The target is a GyrI-like domain-containing protein from Listeria.

Target sequence: MAVRDIHFEVHEQVFLVALVWQGTYEEEKNDKIRTLVEEMNKRQELKDISLQDAFYSISVHNMEDGYTYYAAVEAIQKPKNLPQGMEWLEVPAHTYLVAEHLGMTSITESYASLAEEIRKRNYEPYVTAENPIFDPLPIKIERYSRCPQPDEASGKQNYSIRIPVVKKLT

Starting nanobody, numbered sequentially along the chain: QVQLQESGGGLVQPGGSLRLSCAASGSISSLLGRGWYRQPPGKQREWVATIFRNGNTRYADSVKGRFAISRDNAKNTVYLQMNDLKPEDTAVYYCNAGQLFEASWGQGTQVTVSS

In silico complex, binder last:
Amino acid sequence: MAVRDIHFEVHEQVFLVALVWQGTYEEEKNDKIRTLVEEMNKRQELKDISLQDAFYSISVHNMEDGYTYYAAVEAIQKPKNLPQGMEWLEVPAHTYLVAEHLGMTSITESYASLAEEIRKRNYEPYVTAENPIFDPLPIKIERYSRCPQPDEASGKQNYSIRIPVVKKLT
Amino acid sequence: QVQLQESGGGLVQPGGSLRLSCAASGSISSLLGRGWYRQPPGKQREWVATIFRNGNTRYADSVKGRFAISRDNAKNTVYLQMNDLKPEDTAVYYCNAGQLFEASWGQGTQVTVSS
Repeated sequence: MAVRDIHFEVHEQVFLVALVWQGTYEEEKNDKIRTLVEEMNKRQELKDISLQDAFYSISVHNMEDGYTYYAAVEAIQKPKNLPQGMEWLEVPAHTYLVAEHLGMTSITESYASLAEEIRKRNYEPYVTAENPIFDPLPIKIERYSRCPQPDEASGKQNYSIRIPVVKKLT
Repeated sequence: QVQLQESGGGLVQPGGSLRLSCAASGSISSLLGRGWYRQPPGKQREWVATIFRNGNTRYADSVKGRFAISRDNAKNTVYLQMNDLKPEDTAVYYCNAGQLFEASWGQGTQVTVSS
């Protein structure tokens, strides 16, 4: 099992300033996500906006052959002027299945384990109404204690996974 | 909150054309993409076409080469040009706009392809 400390938490709303990429899985092969994260690391204007200790990687799988990715930092309040090319996002207060993903292990196996655990505990992943489901976990939130650096060993940090869930009614 | 309004549906003969419109209003600055879905009689809603935030487009195999999705940002409107219409294209057509945790849907417009 590539995850540990699986539990439910209620988290309050989180405010984010983010760069956004949306594209196909084929387009992703060109290092688009890595480039976006590196850009977040370079943005000096974030020093005055962000909470120092949180980076968010959010994937939304509501498309057949692709997804939307956010590279984001947490902000206390909406800035008067968003940095160029960035967007204001809100992650709502919600119940999450939370786990730690262990570095040097398969993230695919981590998500498979979490999807099974959600089902076993009589929850279901939160989805938008009327949208086709293209992934067992349509919204994946990964929280790092700091933005990943390009030169970190292996590039395989531990990080927190948060999956929004709702309790199934009998 | 995003409000969507479809228009342009109607009755058309096989081989004919229609252009659907979907005007958006409200909190549209954070939309991830706009799309068209359809619900044929007695069947589940199915995806037709998407125009992504970056302008790229995708189509269901059943409509490739016949349908074209496009966007007018000044009018906050997305279009579906439907050509060479077939009886199996008969459906209620819905437009859709995606946000981070939500999707907004229009009320739908009927397209009927019949002689």

All structures and binding effects here are computed rather than measured, and they could be mistaken.

## Mutant 1: L32I

L32I moves a side-chain branch closer to the backbone in the nanobody's CDR1. The starting design, our first parent, has no reliable pose, so L32 has no assignable contacts. Is this mutant affinity-enhancing, affinity-reducing, or neutral?

Prediction: Neutral, and the parent stays.

The mutant does settle into a pose, with I32 making a backbone hydrogen bond to target Q22 and resting against V60, N62 and T68. Such similar hydrophobic residues may be nearly interchangeable here.

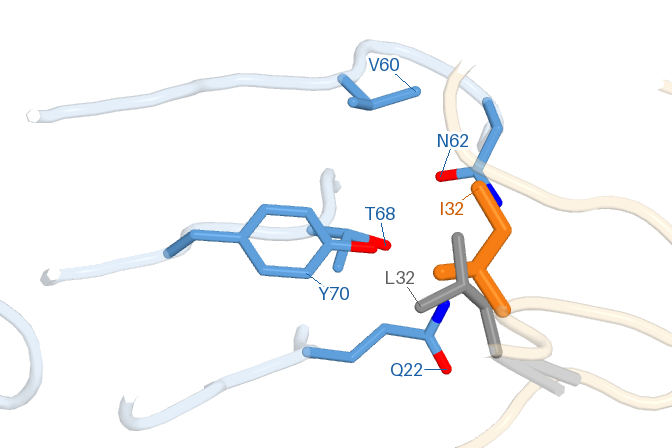
L32I near target Q22, V60, N62 and T68, with the old side chain gray, the new one orange and target residues blue. Each close-up shows one of several predicted models, with close polar atoms joined by dashes; the discussion ignores those that don't recur across predictions.

## Mutant 2: F52L

F52L replaces an aromatic ring in CDR2, whose partners are uncertain, with a smaller aliphatic group. What happens to binding?

Prediction: It likely stays put, so the parent is unchanged.

Neither design docks convincingly, which leaves no contacts to interpret.

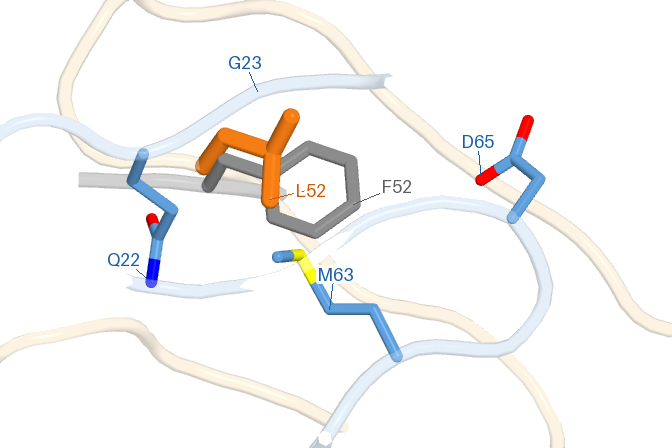
F52L near target Q22, G23, M63 and D65.

## Mutant 3: R53S/F101E

R53S removes a positive charge from CDR2, and F101E turns a CDR3 ring into an acid. Neither old residue can be placed on the target with confidence. Is the effect on affinity positive, negative, or null?

Prediction: Negative, and both mutations are dropped.

The pose remains uncertain. The shift toward negative charge or the missing ring could be responsible, but the pair cannot be separated.

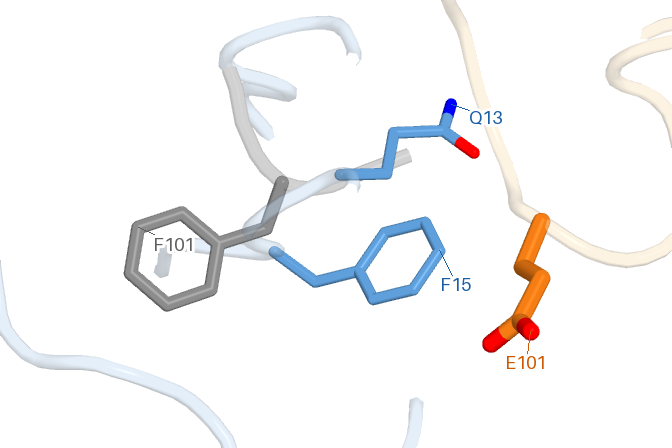
F101E near target Q13 and F15, with the parent laid onto the mutant's pose.

## Mutant 4: G98R

G98R puts a long, positive side chain in CDR3, where the glycine has no established contacts. Does it weaken or strengthen binding?

Prediction: It strengthens binding, and this mutant becomes the parent.

The nanobody now has a well-defined pose, with R98 hydrogen-bonded to target N131. Arginine probably helps by reaching a polar loop, and replacing glycine may also steady CDR3.

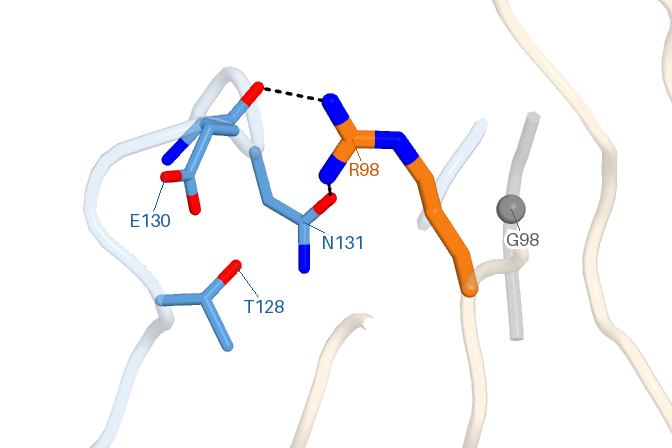
G98R near target T128, E130 and N131.

## Mutant 5: S29A/S30R

S29A/S30R changes neighboring CDR1 serines. S29 hydrogen-bonds to the backbone of target E90. S30 hydrogen-bonds to E87, lies against E87 and L89, and pairs backbone to backbone with W88. What is the call: keep, cut, or indifferent?

Prediction: Cut; binding worsens.

The pose becomes unreliable. Alanine lacks the hydroxyl, and arginine may be too bulky so close to a target strand, even with acids nearby. Either could be the cause.

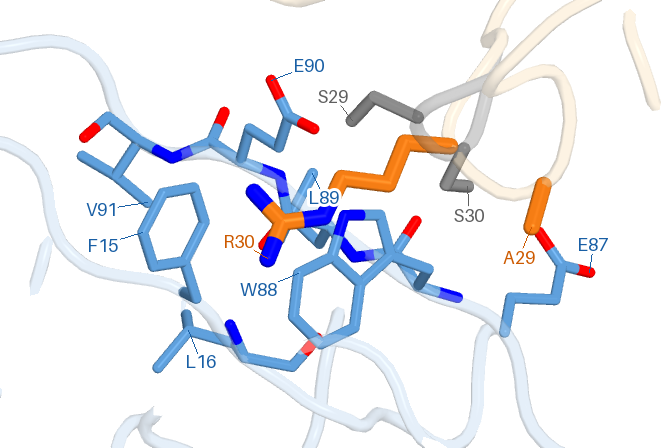
S29A/S30R near target E87, W88, L89 and E90, with the mutant laid onto the parent's pose.

## Mutant 6: E102Y

E102Y exchanges a CDR3 acid for a large aromatic residue. E102 only grazes target T128. Which label fits: beneficial, detrimental, or neutral?

Prediction: Detrimental, so E102 stays.

No dependable pose remains. The glutamate's faint contact does not explain the loss.

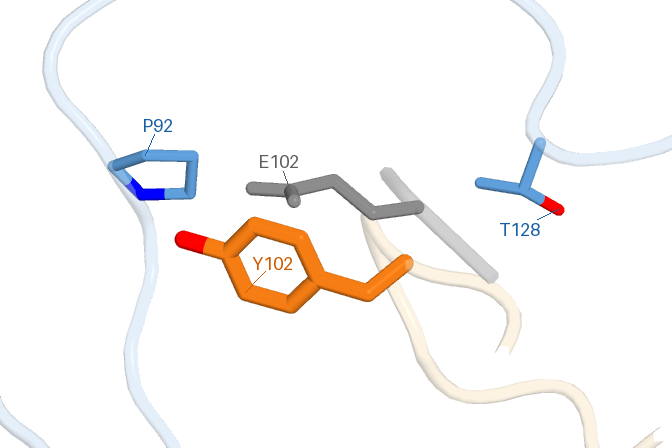
E102Y near target P92 and T128.

## Mutant 7: R53I/L100Y

R53I/L100Y alters CDR2 and CDR3. R53 forms a salt bridge with target E87, leans on V20 and Q22, and makes a backbone hydrogen bond to Q22. L100 nestles against L89 and V91. Is this mutant affinity-enhancing, affinity-reducing, or neutral?

Prediction: Strongly affinity-reducing, and it is discarded.

The complex is no longer well defined. Isoleucine cannot form the salt bridge, and tyrosine may crowd the leucine's hydrophobic site. Their separate costs are unknown.

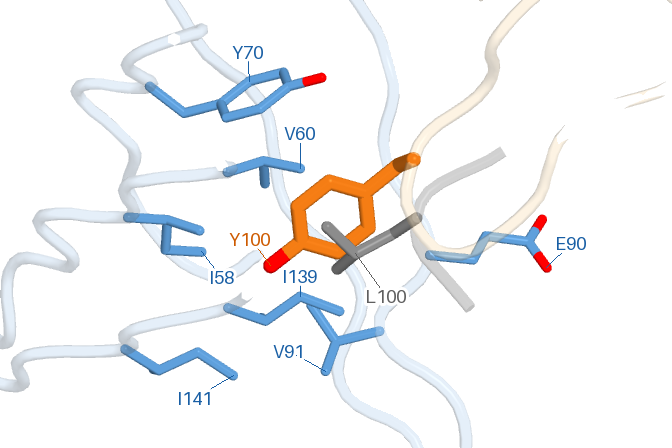
L100Y near target I58, V60, Y70 and V91.

## Mutant 8: L32W/L100R

L32W/L100R replaces two nanobody leucines. L32 sits against target V60, T68 and Y70, with a backbone hydrogen bond to Q22, while L100 touches L89 and V91. What happens to binding?

Prediction: It likely goes down sharply, and both leucines stay.

The mutant finds no convincing pose. Tryptophan may be too large for its site, and arginine brings charge to a greasy patch, but neither is tested alone.

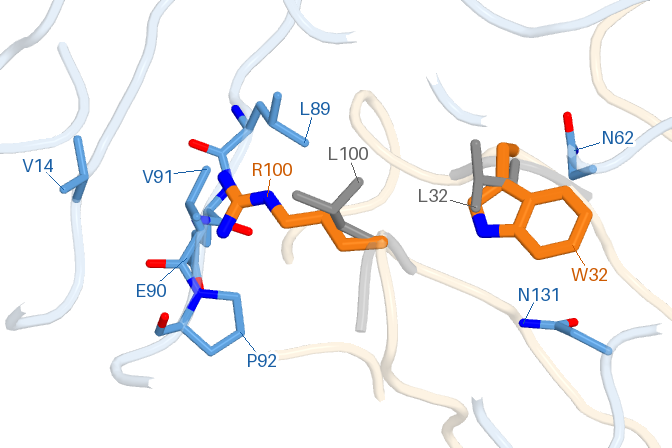
L32W/L100R near target N62, L89, V91 and P92, with the mutant laid onto the parent's pose.

## Mutant 9: F101A

F101A trims a CDR3 side chain to a methyl group. F101 lies among target P92, H94, Y96, Y126, I139 and P164, with a backbone hydrogen bond to Y126. Is the effect on affinity positive, negative, or null?

Prediction: Negative, so F101 is retained.

The pose loses its definition. This single mutation suggests that the ring anchors the nanobody in a pocket of aromatic and nonpolar residues that alanine cannot fill.

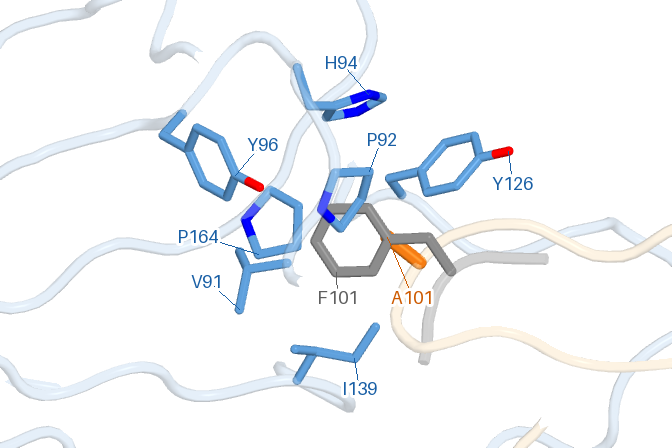
F101A near target P92, H94, Y96, Y126, I139 and P164.

## Mutant 10: E102V

E102V puts a small, branched hydrophobic residue in place of the CDR3 glutamate that brushes target T128. Does it weaken or strengthen binding?

Prediction: It weakens binding greatly, and the parent stands.

The docking is again uncertain. Valine is much smaller than tyrosine, so bulk alone cannot account for both results. This position may prefer a hydrophilic side chain.

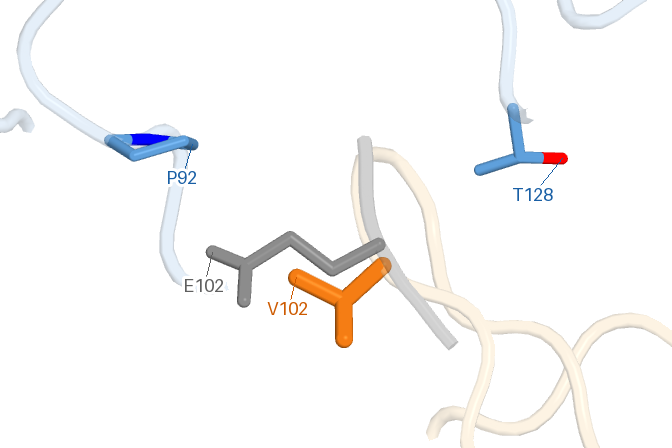
E102V near target P92 and T128.

## Mutant 11: L32I/F52Y

L32I/F52Y revisits the CDR1 isoleucine and adds a hydroxyl to the CDR2 ring. L32 touches target V60, T68 and Y70 and makes a backbone hydrogen bond to Q22, while F52 rests on M63. Keep, cut, or indifferent?

Prediction: Keep; binding improves, and both mutations join G98R in the new parent.

Y52 stays on M63 and adds a hydrogen bond to the backbone of target N62. I32 keeps Q22, V60 and T68 but leaves Y70, and the nanobody's L100 now reaches V60. The added hydrogen bond is a plausible cause, since L32I alone was predicted neutral. That was in a different parent, however, so the credit stays with the pair.

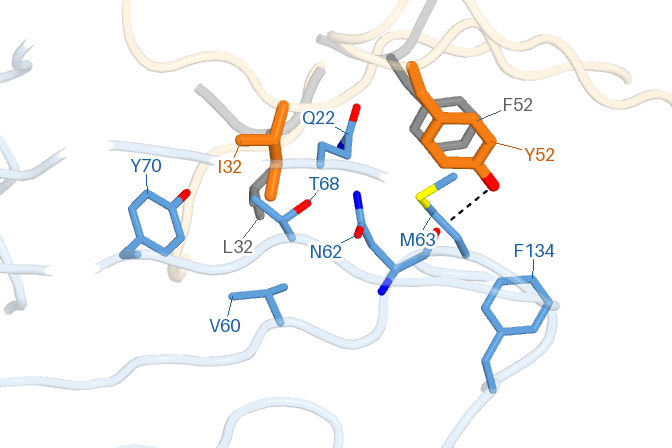
L32I/F52Y near target Q22, V60, N62, M63 and T68.

## Mutant 12: R98V/F101P

R98V/F101P makes two changes in CDR3. In this parent, R98 lies against target T128 and hydrogen-bonds to it. F101 occupies the pocket around Y96, Y126 and I139, with its backbone bonded to Y126. Beneficial, detrimental, or neutral?

Prediction: Severely detrimental, and neither is carried forward.

No trustworthy pose survives. Valine has no polar tip, while proline lacks both an aromatic ring and a backbone NH. Both losses fit the earlier single mutants, though their shares here are unknown.

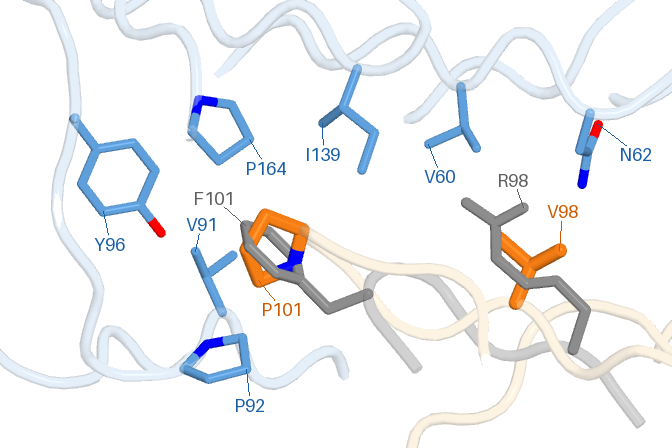
R98V/F101P near target V91, P92, Y96, I139 and P164.

## Mutant 13: E102T

E102T introduces a small, uncharged polar residue in CDR3, where E102 now skims target Y126 and T128. Is it affinity-enhancing, affinity-reducing, or neutral?

Prediction: Neutral, so the parent keeps E102.

T102 makes the same light contacts. Elsewhere, the nanobody's R58 gains target F134, while its N54 loses Q22 and its L100 loses V60. Negative charge appears dispensable at 102. Threonine is shaped like valine, so its hydroxyl may matter, although the parents differ.

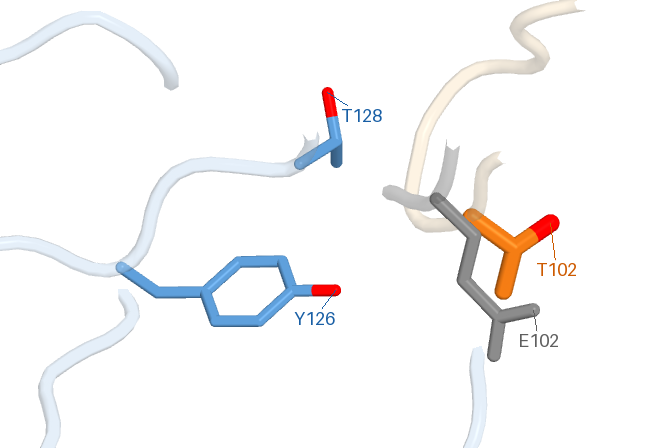
E102T near target Y126 and T128.

## Mutant 14: R58K

R58K keeps the positive charge of a CDR2 residue that forms a salt bridge with target E64. What happens to binding?

Prediction: It likely goes up, and this mutant becomes the parent.

K58 gives up the salt bridge and only brushes target D65. The contacts do not explain the gain, and they caution against assuming that every modelled salt bridge is worth preserving.

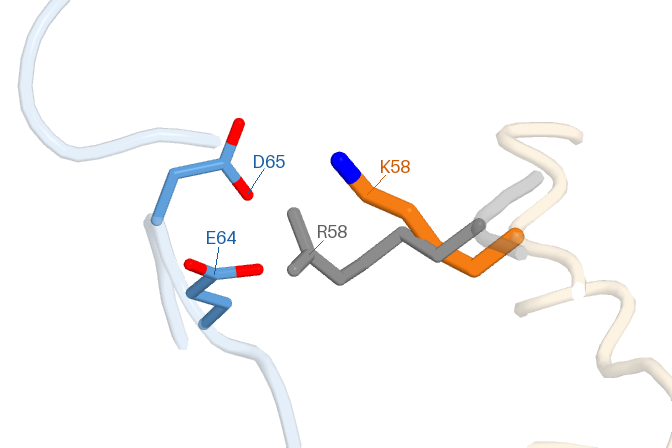
R58K near target E64 and D65.

## Mutant 15: E102S

E102S puts a still smaller polar residue in CDR3, at the edge of target Y126 and T128. Is the effect on affinity positive, negative, or null?

Prediction: Negative, and E102 remains.

S102 touches the same residues just as lightly, but the interface shifts. Framework Y37 and R45 lose their hydrogen bond and salt bridge to target E130, and the nanobody's I32 leaves N62. Its W47 gains target P132, and its L100 gains I58 and Y70. The cost may therefore be indirect, and a hydroxyl at 102 is evidently not enough.

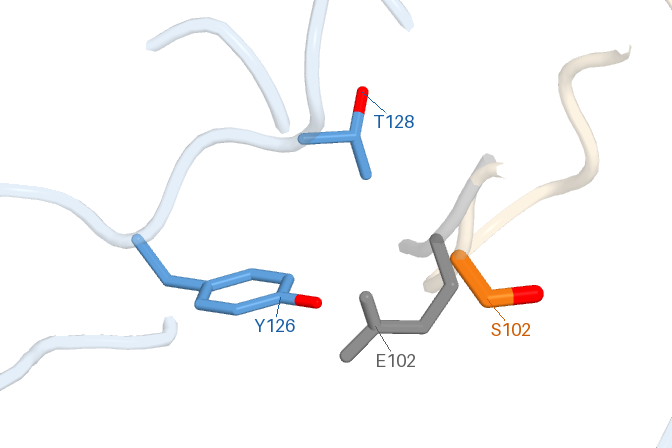
E102S near target Y126 and T128.

## Mutant 16: I32S

I32S makes a CDR1 side chain small and polar. I32 presses against target V60, N62 and T68, with a backbone hydrogen bond to Q22. Does the mutation weaken or strengthen binding?

Prediction: It weakens binding, so I32 stays.

S32 keeps Q22 and T68 and hydrogen-bonds to N62, but loses V60. The nanobody's R53 gains packing on target Q22 and its L100 on Y70, while R45 loses its salt bridge to E130 and R98 lets go of T128. The new hydrogen bond probably cannot replace the hydrophobic fit of isoleucine or leucine.

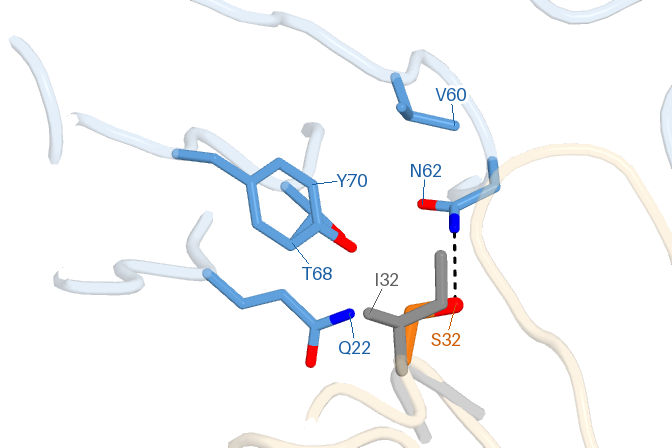
I32S near target Q22, V60, N62 and T68.

## Mutant 17: N54K

N54K adds length and positive charge in CDR2. N54 lies against target Q22 and makes a backbone hydrogen bond to it. Keep, cut, or indifferent?

Prediction: Cut; binding worsens.

K54 retains the backbone bond and forms a salt bridge with target E27, but no longer packs against Q22. An exposed salt bridge, competing with water, may be worth less than that close fit.

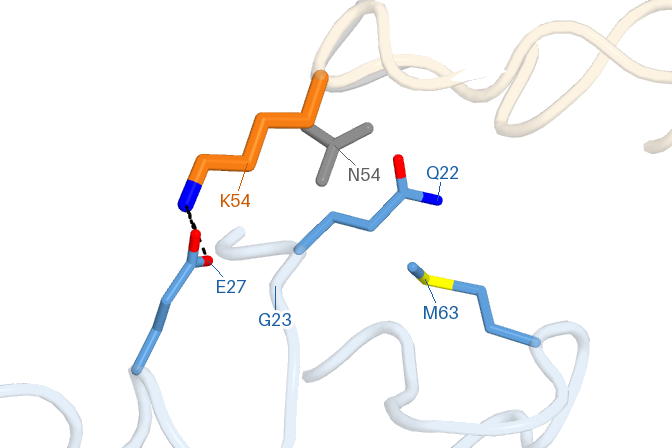
N54K near target Q22, G23, E27 and M63.

## What the target wants

The best design is mutant 14, carrying L32I/F52Y/R58K/G98R. It is predicted to bind far better than the starting nanobody, with a confidently modelled interface.

Final sequence: QVQLQESGGGLVQPGGSLRLSCAASGSISSLIGRGWYRQPPGKQREWVATIYRNGNTKYADSVKGRFAISRDNAKNTVYLQMNDLKPEDTAVYYCNARQLFEASWGQGTQVTVSS

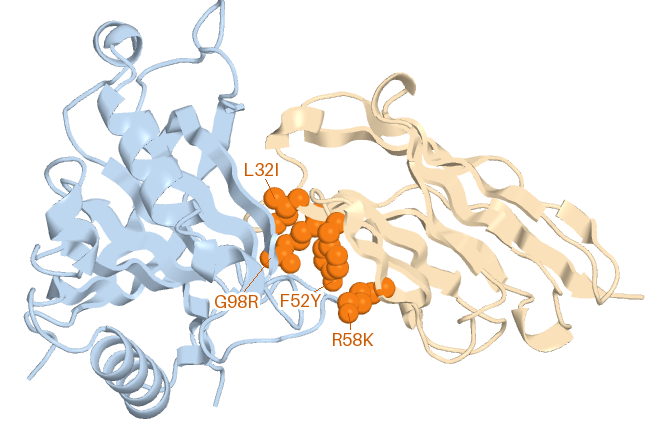
The final complex, with the target pale blue, the nanobody pale orange and the side chains that differ from the start as orange spheres.

The predictions favor hydrophobic side chains matched in size to the target's strands. Nanobody F101 supplies an aromatic ring to the pocket lined by target P92, H94, Y96, Y126, I139, I141 and P164, and its backbone bonds to Y126 and T128. L100 covers target V60, L89 and V91, while I32 fits against V60, N62 and T68.

Around this core, they favor well-placed polar groups. The backbones of nanobody residues 32, 53 and 54 hydrogen-bond to target Q22. Nanobody R53 pairs with target E87, Y52 bonds to the N62 backbone, and R98 reaches T128. Framework Y37, R45 and W105 gather around target E130. Lysine is preferred to arginine at nanobody position 58, and glutamate or threonine suits 102, for reasons the contacts leave open.

The predictions argue against removing the nanobody's ring at 101, against serine at 32 or lysine at 54, and against tyrosine, valine or serine at 102. On the weaker evidence of paired mutations, they also discourage bulk at 32, bulk or charge at 100, losing R53, and replacing the serines at 29 and 30.